# Exploring a two-helix minibinder against a Bacillaceae flagellar protein

The target, a flagellar protein from Bacillaceae or possibly one domain of it: MENGIEKLKHLPLSLYRPIQKKQNDTSFQTLFQEKLTISKHARARLDERNIVISDEKWNLMEDRLSEAKQKGIQDALFLSNEGAFIISVKNSTLITAMNRKEAASQIFTNINGTILLD

The starting design, a minibinder of 64 residues: PPKFTPAELRTIRWHRGEYIVALRNYRRAIANGESPRSVRERRQSAKDVLRWLRKVIREFIALQ

Predicted structure:
């Protein structure tokens, strides 16, 4: 996943001065947001299954990942209109993705959290 | 030998199919001479998918 959320022009010393004279709540929250890695397998299956995840939905998934970690969830099912996503919260990794029809035919007993994205 | 319901079998088959694809892509990367990093990443993906398949089977057996 490309690091395109924010382009930091400041050098490391600017990171050590976040409290100068400008308080930016967005920057502070960005520093605490978990990043979700797409496994090679998941990337291939997203492409093959034509599952498209908007930037907005991806950001929401990363916010929910952070919340899930704080709650001690280790393995999660994320659900959206676009599909169902098996996520290792422990490793911050998308393992695979399926469309909603495929998800409806499965039993999910090895997850300890289900997150609805829409 | 454990018995699985039709829904459990569908789930196992789906994840087995996931593993077959992940393993095939890993083997293809080796055959095509992809970079060592790409090969490692595909191997890790196949291991993750296999681990998940094993968890699914273990959970269904534990519920019997």
């Amino acid at each position: 996943m490309e690091n395109g959320i924010e382009k930091l022009k400041h050098l490391p010393l600017s990171l050590y001065r976040p409290i100068q004279k400008k308080q930016n709540d967005t920057s502070f929250q960005t520093l605490f947001q978990e990043k979700l890695t797409i496994s090679k397998h998941a990337r291939a299956r997203l492409d093959e299954r034509n599952i498209v995840i908007s930037d907005e939905k991806w950001n929401l998934m990363e916010d929910r990942l952070s919340e899930a970690k704080q709650k001690g969830i280790q393995d999660a099912l994320f659900l959206s209109n676009e599909g169902a996503f098996i996520i290792s919260v422990k490793n911050s990794t998308l393992i695979t993705a399926m469309n909603r029809k495929e998800a409806a035919s499965q039993i999910f007993t090895n997850i300890n959290g289900t997150i609805l994205l829409d | 030998p454990p018995k699985f319901t039709p829904a459990e079998l569908r789930t196992i088959r789906w994840h087995r199919g996931e593993y077959i694809v992940a393993l095939r892509n890993y083997r293809r990367a080796i055959a095509n001479g992809e970079s060592p990093r790409s090969v490692r990443e595909r191997r890790q993906s196949a291991k993750d998918v296999l681990r998940w398949l094993r968890k699914v089977i273990r959970e269904f057996i534990a519920l019997q």

The binder lays two helices across a site with three parts. The target's helices supply Lys40, His41, Arg45 and Arg49, its strands supply Asp75, Ile86, Ile95, Thr96 and Met98, and a loop supplies Gln106, Ile107, Thr109 and Asn110.

No affinity has been measured here: every structure and binding outcome is a computed prediction. Each variant is built on, and compared with, the best design so far, called the reference. All mutations are in the binder.

## Along the target's loop

What does Thr11Glu do? Thr11, in the first helix, hydrogen-bonds to the backbone of the target's Ile107. The variant is a much poorer predicted binder, and no reliable placement on the target emerges. With no new contacts to read, we can only infer that a long, charged side chain fits badly where a short hydroxyl meets the backbone.

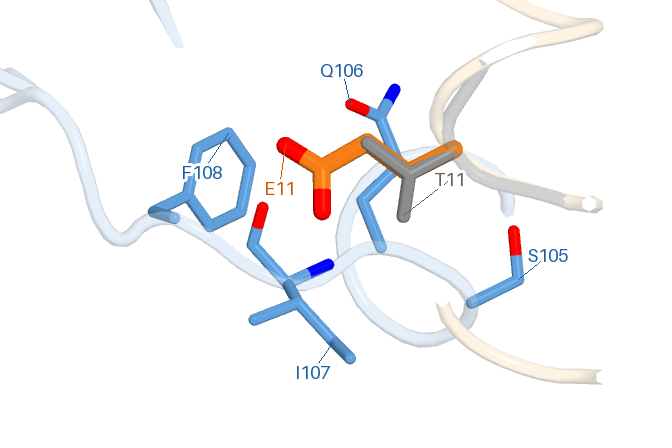
Thr11Glu laid onto the earlier design's pose near target residues Ser105 to Phe108, with the old side chain gray, the new one orange and the target blue. In every panel, a dashed line is a polar contact in that particular model; a bond that most other predictions lack is treated as absent in the text.

How does Glu59Ser fare? Glu59, in the second helix, rests against the target's Asn110. The mutation is predicted to improve binding greatly and gives a new reference. Ser59 keeps that contact, fits against the target's Thr109 and hydrogen-bonds to both its side chain and its backbone. Binder Phe60 now reaches Thr109 too. A small hydroxyl probably lets the helix settle close to the loop.

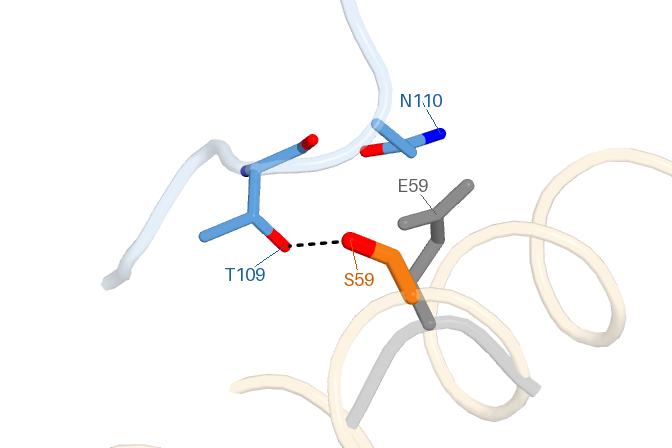
Glu59Ser beside the target's Thr109 and Asn110.

What about Arg10His + Thr11Ser + Glu41Lys? Arg10 and Thr11 hydrogen-bond to the target backbone at Ser105 and Ile107, respectively, while Glu41 forms a salt bridge with the target's Lys40. This is a poorer predicted binder. His10 and Ser11 still bond to those partners, but the salt bridge is gone, as is binder Ser59's bond to the Thr109 backbone. Placing lysine beside lysine is a plausible cost, though the three effects cannot be separated.

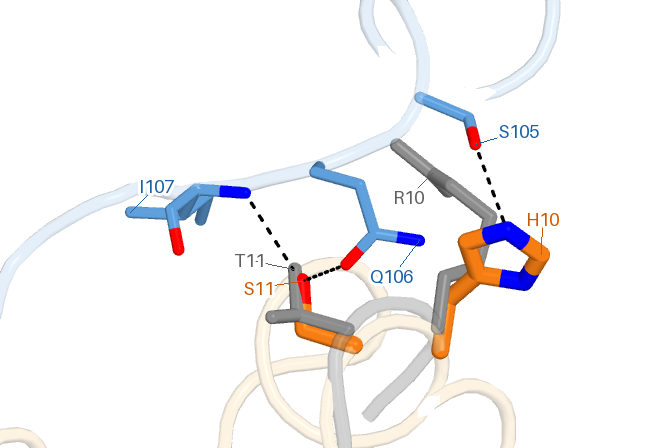
Thr11Ser and Arg10His with the target's Ser105, Gln106 and Ile107.

## The strand surface and its surroundings

Where does His15Phe + Trp52Ile + Ser59Ala lead? His15 hydrogen-bonds to the target's Gln106, and Ser59 to its Thr109. Trp52 covers the target's Asp75, Ile86, Ile95, Asn110 and Ile111. Together the mutations are predicted to impair binding severely. Phe15 meets Ile86, Ile52 covers less surface, and neither Phe15 nor Ala59 has a side chain that can hydrogen-bond. Binder Ser45 also loses its bonds to the target backbone. The missing polar contacts may explain the drop, but no mutation is isolated.

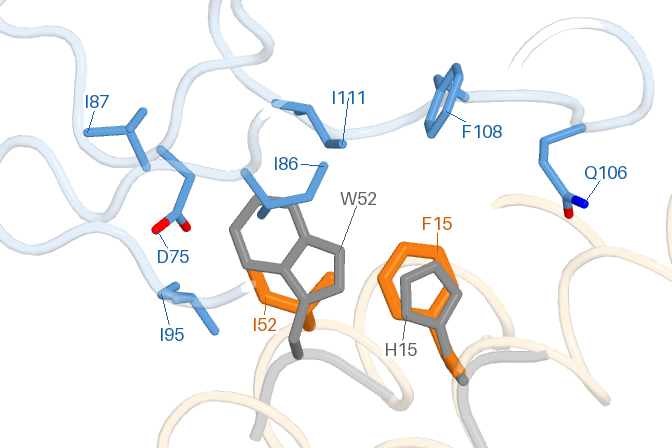
Trp52Ile and His15Phe near the target's Asp75, Ile86, Ile95, Gln106 and Ile111.

And Ser38Asp + Arg42Asn + Trp52Ile? Ser38 only grazes the target's Lys40, Arg42 holds a positive charge close to that lysine, and Trp52 spans the strand surface. The result is a better predicted binder, and all three mutations carry forward. Asp38 forms a salt bridge with Lys40, Asn42 touches it without repulsion, and Ile52 sits on the target's Ile95. Binder Arg51 also pairs with the target's Asp75, while binder Lys55 and Val56 engage its Asn110. Better charge matching is a likely contributor. Isoleucine is evidently acceptable at 52 in this company, although its own effect is unknown.

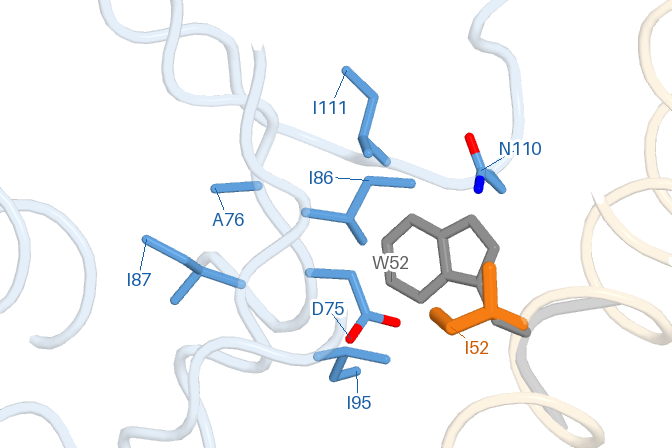
Trp52Ile among the target's Asp75, Ile86, Ile95, Asn110 and Ile111.

What happens with Trp14Gln? Trp14 lies across the target's Thr96, Met98 and Gln106. Predicted binding is heavily impaired. Gln14 hydrogen-bonds to the target's Ser105 and Gln106 but leaves Thr96 and Met98, and binder Glu18 loses its salt bridge to the target's Arg49. The new bonds apparently cannot replace a broad ring covering a partly nonpolar patch.

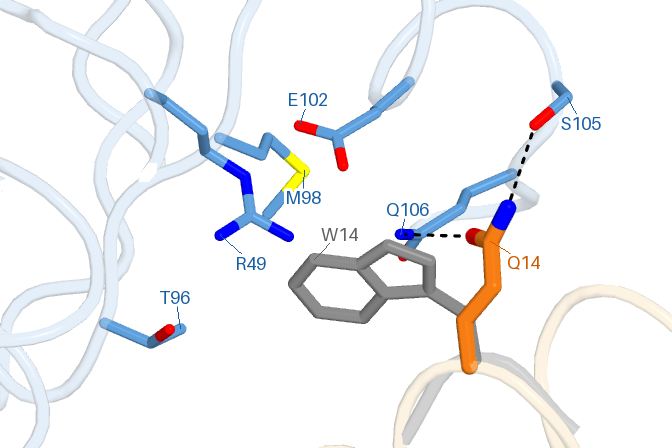
Trp14Gln near the target's Thr96, Met98, Ser105 and Gln106.

## Around the target's His41 and Asp75

Does Val21Ile make a difference? Val21 leans on the target's His41 and Arg45. Predicted binding is essentially unchanged, so the reference stays. Ile21 touches the same residues, suggesting that the extra carbon fits but finds nothing more to do.

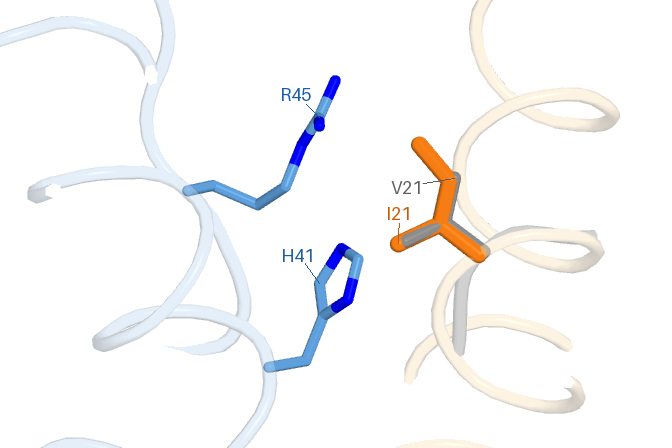
Val21Ile against the target's His41 and Arg45.

What comes of Ser45Phe? Binder Ser45 nestles against the target's His41 and hydrogen-bonds to the backbone of its Lys40 and His41. The variant is a far poorer predicted binder. Phe45 contacts the target's Ser39 and Ile95 instead, and binder His15 and Glu18 lose hydrogen bonds to the target's Gln106 and His41, respectively. The ring cannot make serine's bonds and probably disturbs the fit nearby.

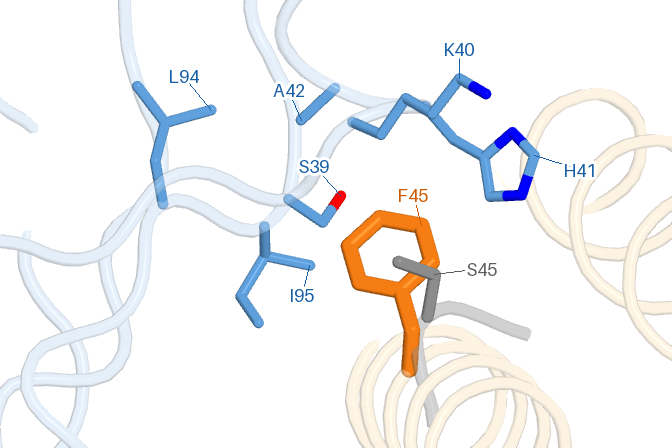
Ser45Phe near the target's Ser39, Lys40, His41 and Ile95.

How about Asn32Leu + Glu34Phe + Arg51Met? Asn32, in the first helix, and Glu34, in the connecting loop, make no lasting target contact. Arg51 forms a salt bridge with the target's Asp75. The combination is predicted to impair binding sharply. None of the new residues engages the target steadily, and binder Lys55 lets go of the target's Asn110. The lost charge pair is the visible suspect, though the other two mutations could affect the binder's own fold.

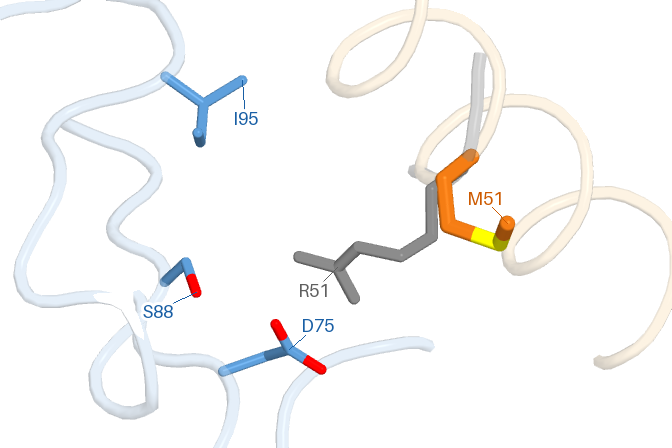
Arg51Met with the target's Asp75, Ser88 and Ile95.

What is the effect of Val21Ala + Ala22Gly + Asn42Trp? Val21 touches the target's His41 and Arg45, Ala22 its His41, and Asn42 its Lys40. Predicted binding stays about level, and the reference is kept. Ala21 and Gly22 only brush their partners, Trp42 lies against Lys40, and binder Ser45 loses its bond to the Lys40 backbone. Either these contacts matter little, or the tryptophan offsets the losses.

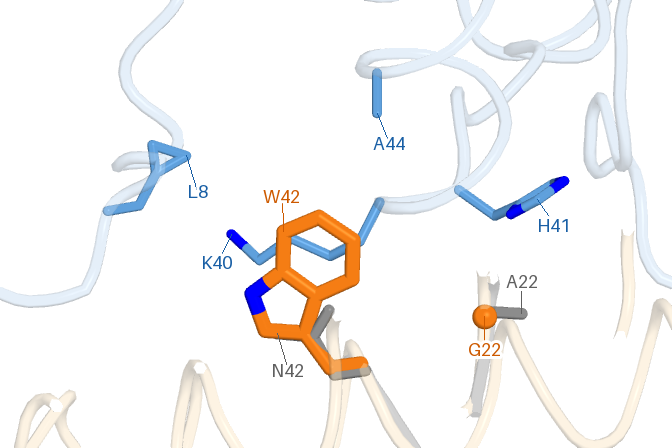
Asn42Trp and Ala22Gly near the target's Lys40, His41 and Ala44.

## Between the target's loop and its helices

What does Glu8Asp + Ala29Ile + Phe60His bring? Glu8 skims the target's Ile107, Ala29 has no lasting target contact, and Phe60 rests on the target's Ile107 and Thr109. This is a much poorer predicted binder. Little changes at 8 and 29, but His60 hardly reaches either partner, and binder Ser45 no longer presses against the target's His41. A smaller, more polar ring probably covers Ile107 less well, though this mutation is not tested alone.

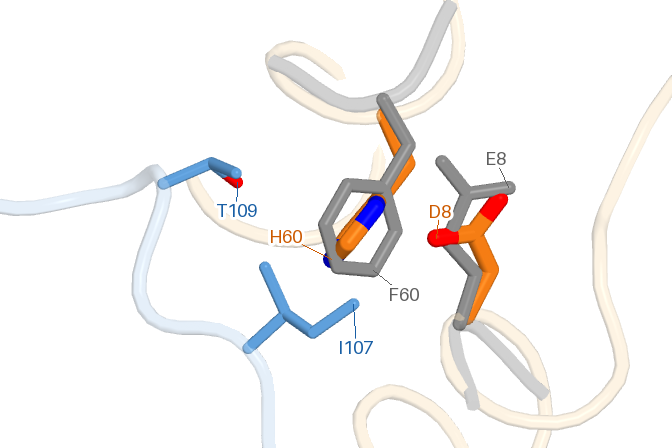
Phe60His and Glu8Asp beside the target's Ile107 and Thr109.

How does Val21Ala + Ala22Gly + Ser59Ala turn out? Val21 and Ala22 both meet the target's His41, Val21 also meets its Arg45, and in this reference Ser59 simply rests on its Thr109. The set is predicted to impair binding greatly. Positions 21 and 22 loosen as before, binder Ser45 again loses its bond to the target's Lys40 backbone, and Ala59 still touches Thr109. Since the same pair was tolerated alongside Asn42Trp, suspicion falls on the missing hydroxyl at 59. The contacts do not show why, however, and Trp42 may have been compensating earlier.

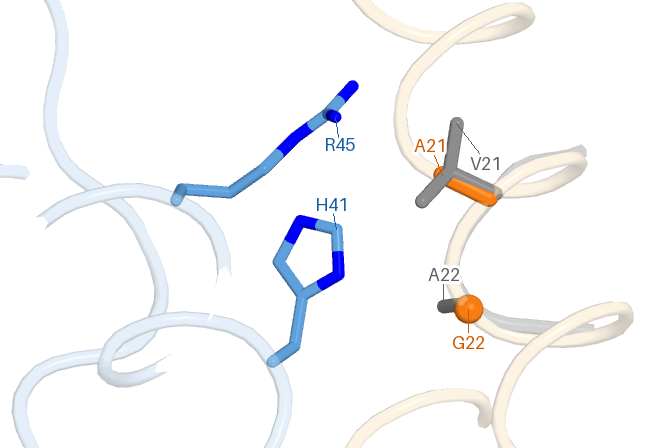
Val21Ala and Ala22Gly opposite the target's His41 and Arg45.

What if the mutation is Ser45Asn? The binder's serine hydrogen-bonds to the target backbone at Lys40 and His41. Asparagine makes a far poorer predicted binder. It touches the target's Ser39 and His41 without forming those bonds, and binder Asn42 loses contact with Lys40. Taken with the phenylalanine result, this suggests that polarity is not enough: the position seems to need a small side chain with a well-placed hydroxyl.

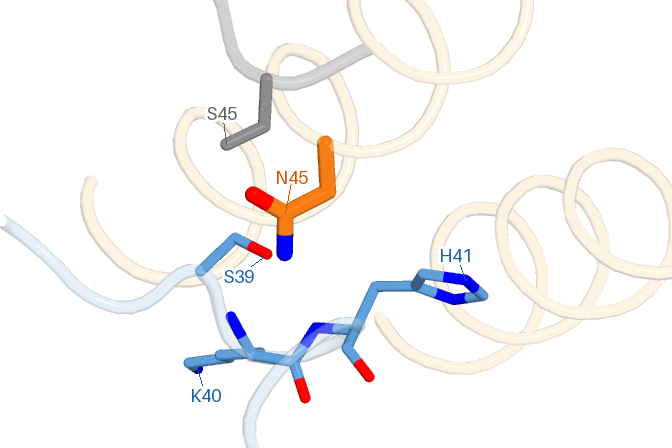
Ser45Asn beside the target's Ser39, Lys40 and His41.

How does the interface respond to Glu18Trp? Glu18 hydrogen-bonds to the target's His41 and Thr96 and forms salt bridges with its Arg45 and Arg49. Predicted binding is badly impaired. Trp18 lies against His41 and Arg45 but makes none of those polar interactions. A carboxylate appears to suit this positively charged patch far better than a large ring.

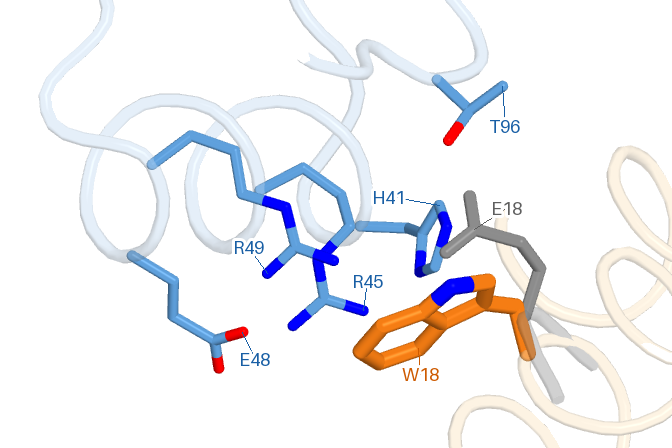
Glu18Trp among the target's His41, Arg45, Arg49 and Thr96.

## The second helix and its neighbours

What follows from Leu53Tyr? Leu53, in the second helix, makes no sustained contact with the target. The variant is a better predicted binder and becomes the reference. Tyr53 stays off the target too, but binder His15 switches its hydrogen bond from the target's Gln106 to Asn110, which also bonds to the backbone of binder Ile52. The effect seems indirect, perhaps a shift in how the binder's helices fit together.

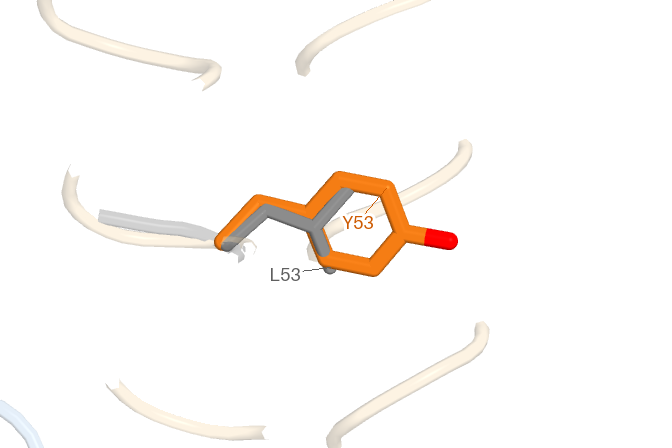
Leu53Tyr, with no target residue close enough to be drawn.

And Ser59His? In the current reference, Ser59 touches and hydrogen-bonds to the target's Thr109. The mutation is predicted to impair binding. His59 keeps the contact but loses the bond. This fits the glutamate and alanine results, which together suggest that a short hydroxyl suits the spot.

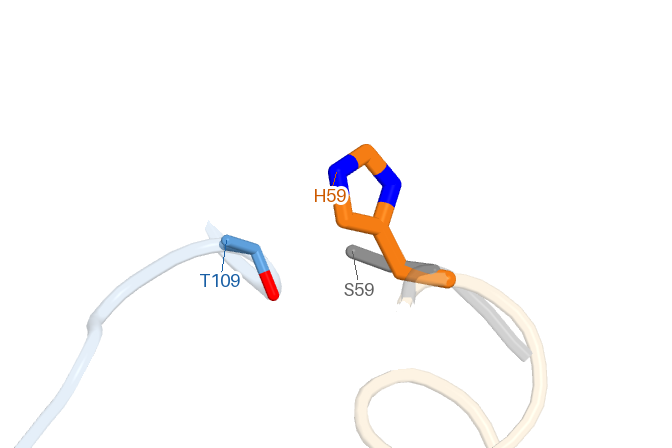
Ser59His next to the target's Thr109.

What does Val21Ile do with Tyr53 in place? Val21 still leans on the target's His41 and Arg45. Predicted binding is about the same, and valine stays. Ile21 touches only His41, and binder Glu18 loses its salt bridge to the target's Arg49, seemingly at little cost while its other contacts hold.

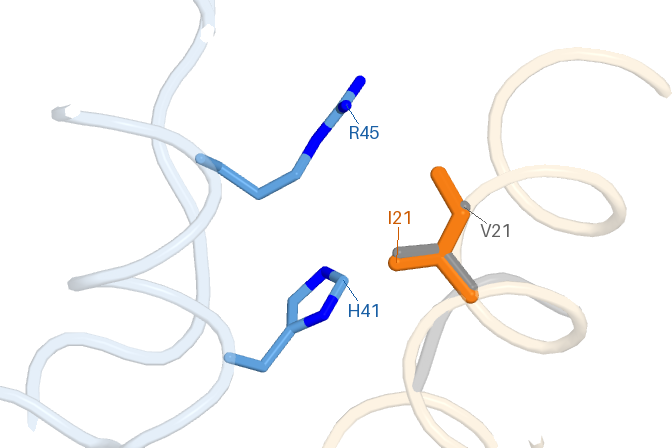
Val21Ile near the target's His41 and Arg45.

## The interface as a whole

The best design carries Ser38Asp + Arg42Asn + Trp52Ile + Leu53Tyr + Glu59Ser. It is a far better predicted binder than the starting design, and its interface is modelled with confidence.

Its sequence: PPKFTPAELRTIRWHRGEYIVALRNYRRAIANGESPRDVRENRQSAKDVLRIYRKVIRSFIALQ

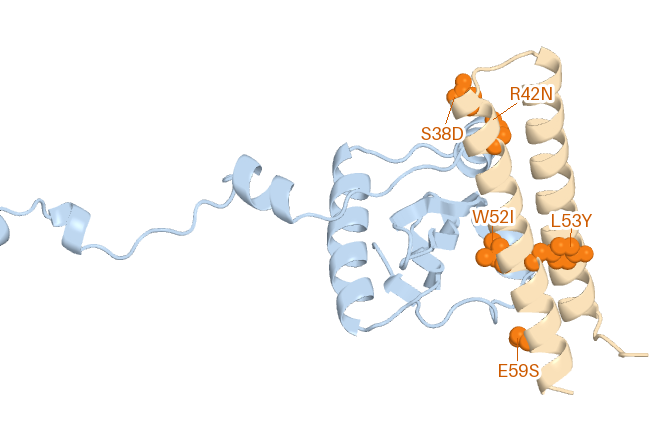
The whole final complex, with the target pale blue, the binder pale orange and the side chains that differ from the start as orange spheres.

The predictions favor short hydroxyl side chains where the binder runs close to the target: Thr11 at the target's Ile107 backbone, Ser45 at its Lys40 and His41 backbone, and Ser59 at its Thr109. They also favor a broad aromatic ring at binder position 14, over the target's Thr96 and Met98, and a carboxylate at 18, among its His41, Arg45 and Arg49. Tyrosine is preferred to leucine at 53, despite making no steady target contact.

Less certainly, because the evidence comes from combined mutations, they favor acidic binder residues at 38 and 41 around the target's Lys40, a positive residue at 51 facing its Asp75, a hydrogen-bonding side chain at 15, and a nonpolar ring at 60 over its Ile107. Binder position 21 accepts valine or isoleucine, and 52 can manage with isoleucine.

What the predictions disfavor is enlarging the small hydroxyl residues, trading Trp14's coverage for hydrogen bonds or Glu18's charge for bulk, and probably placing positive charge beside the target's Lys40.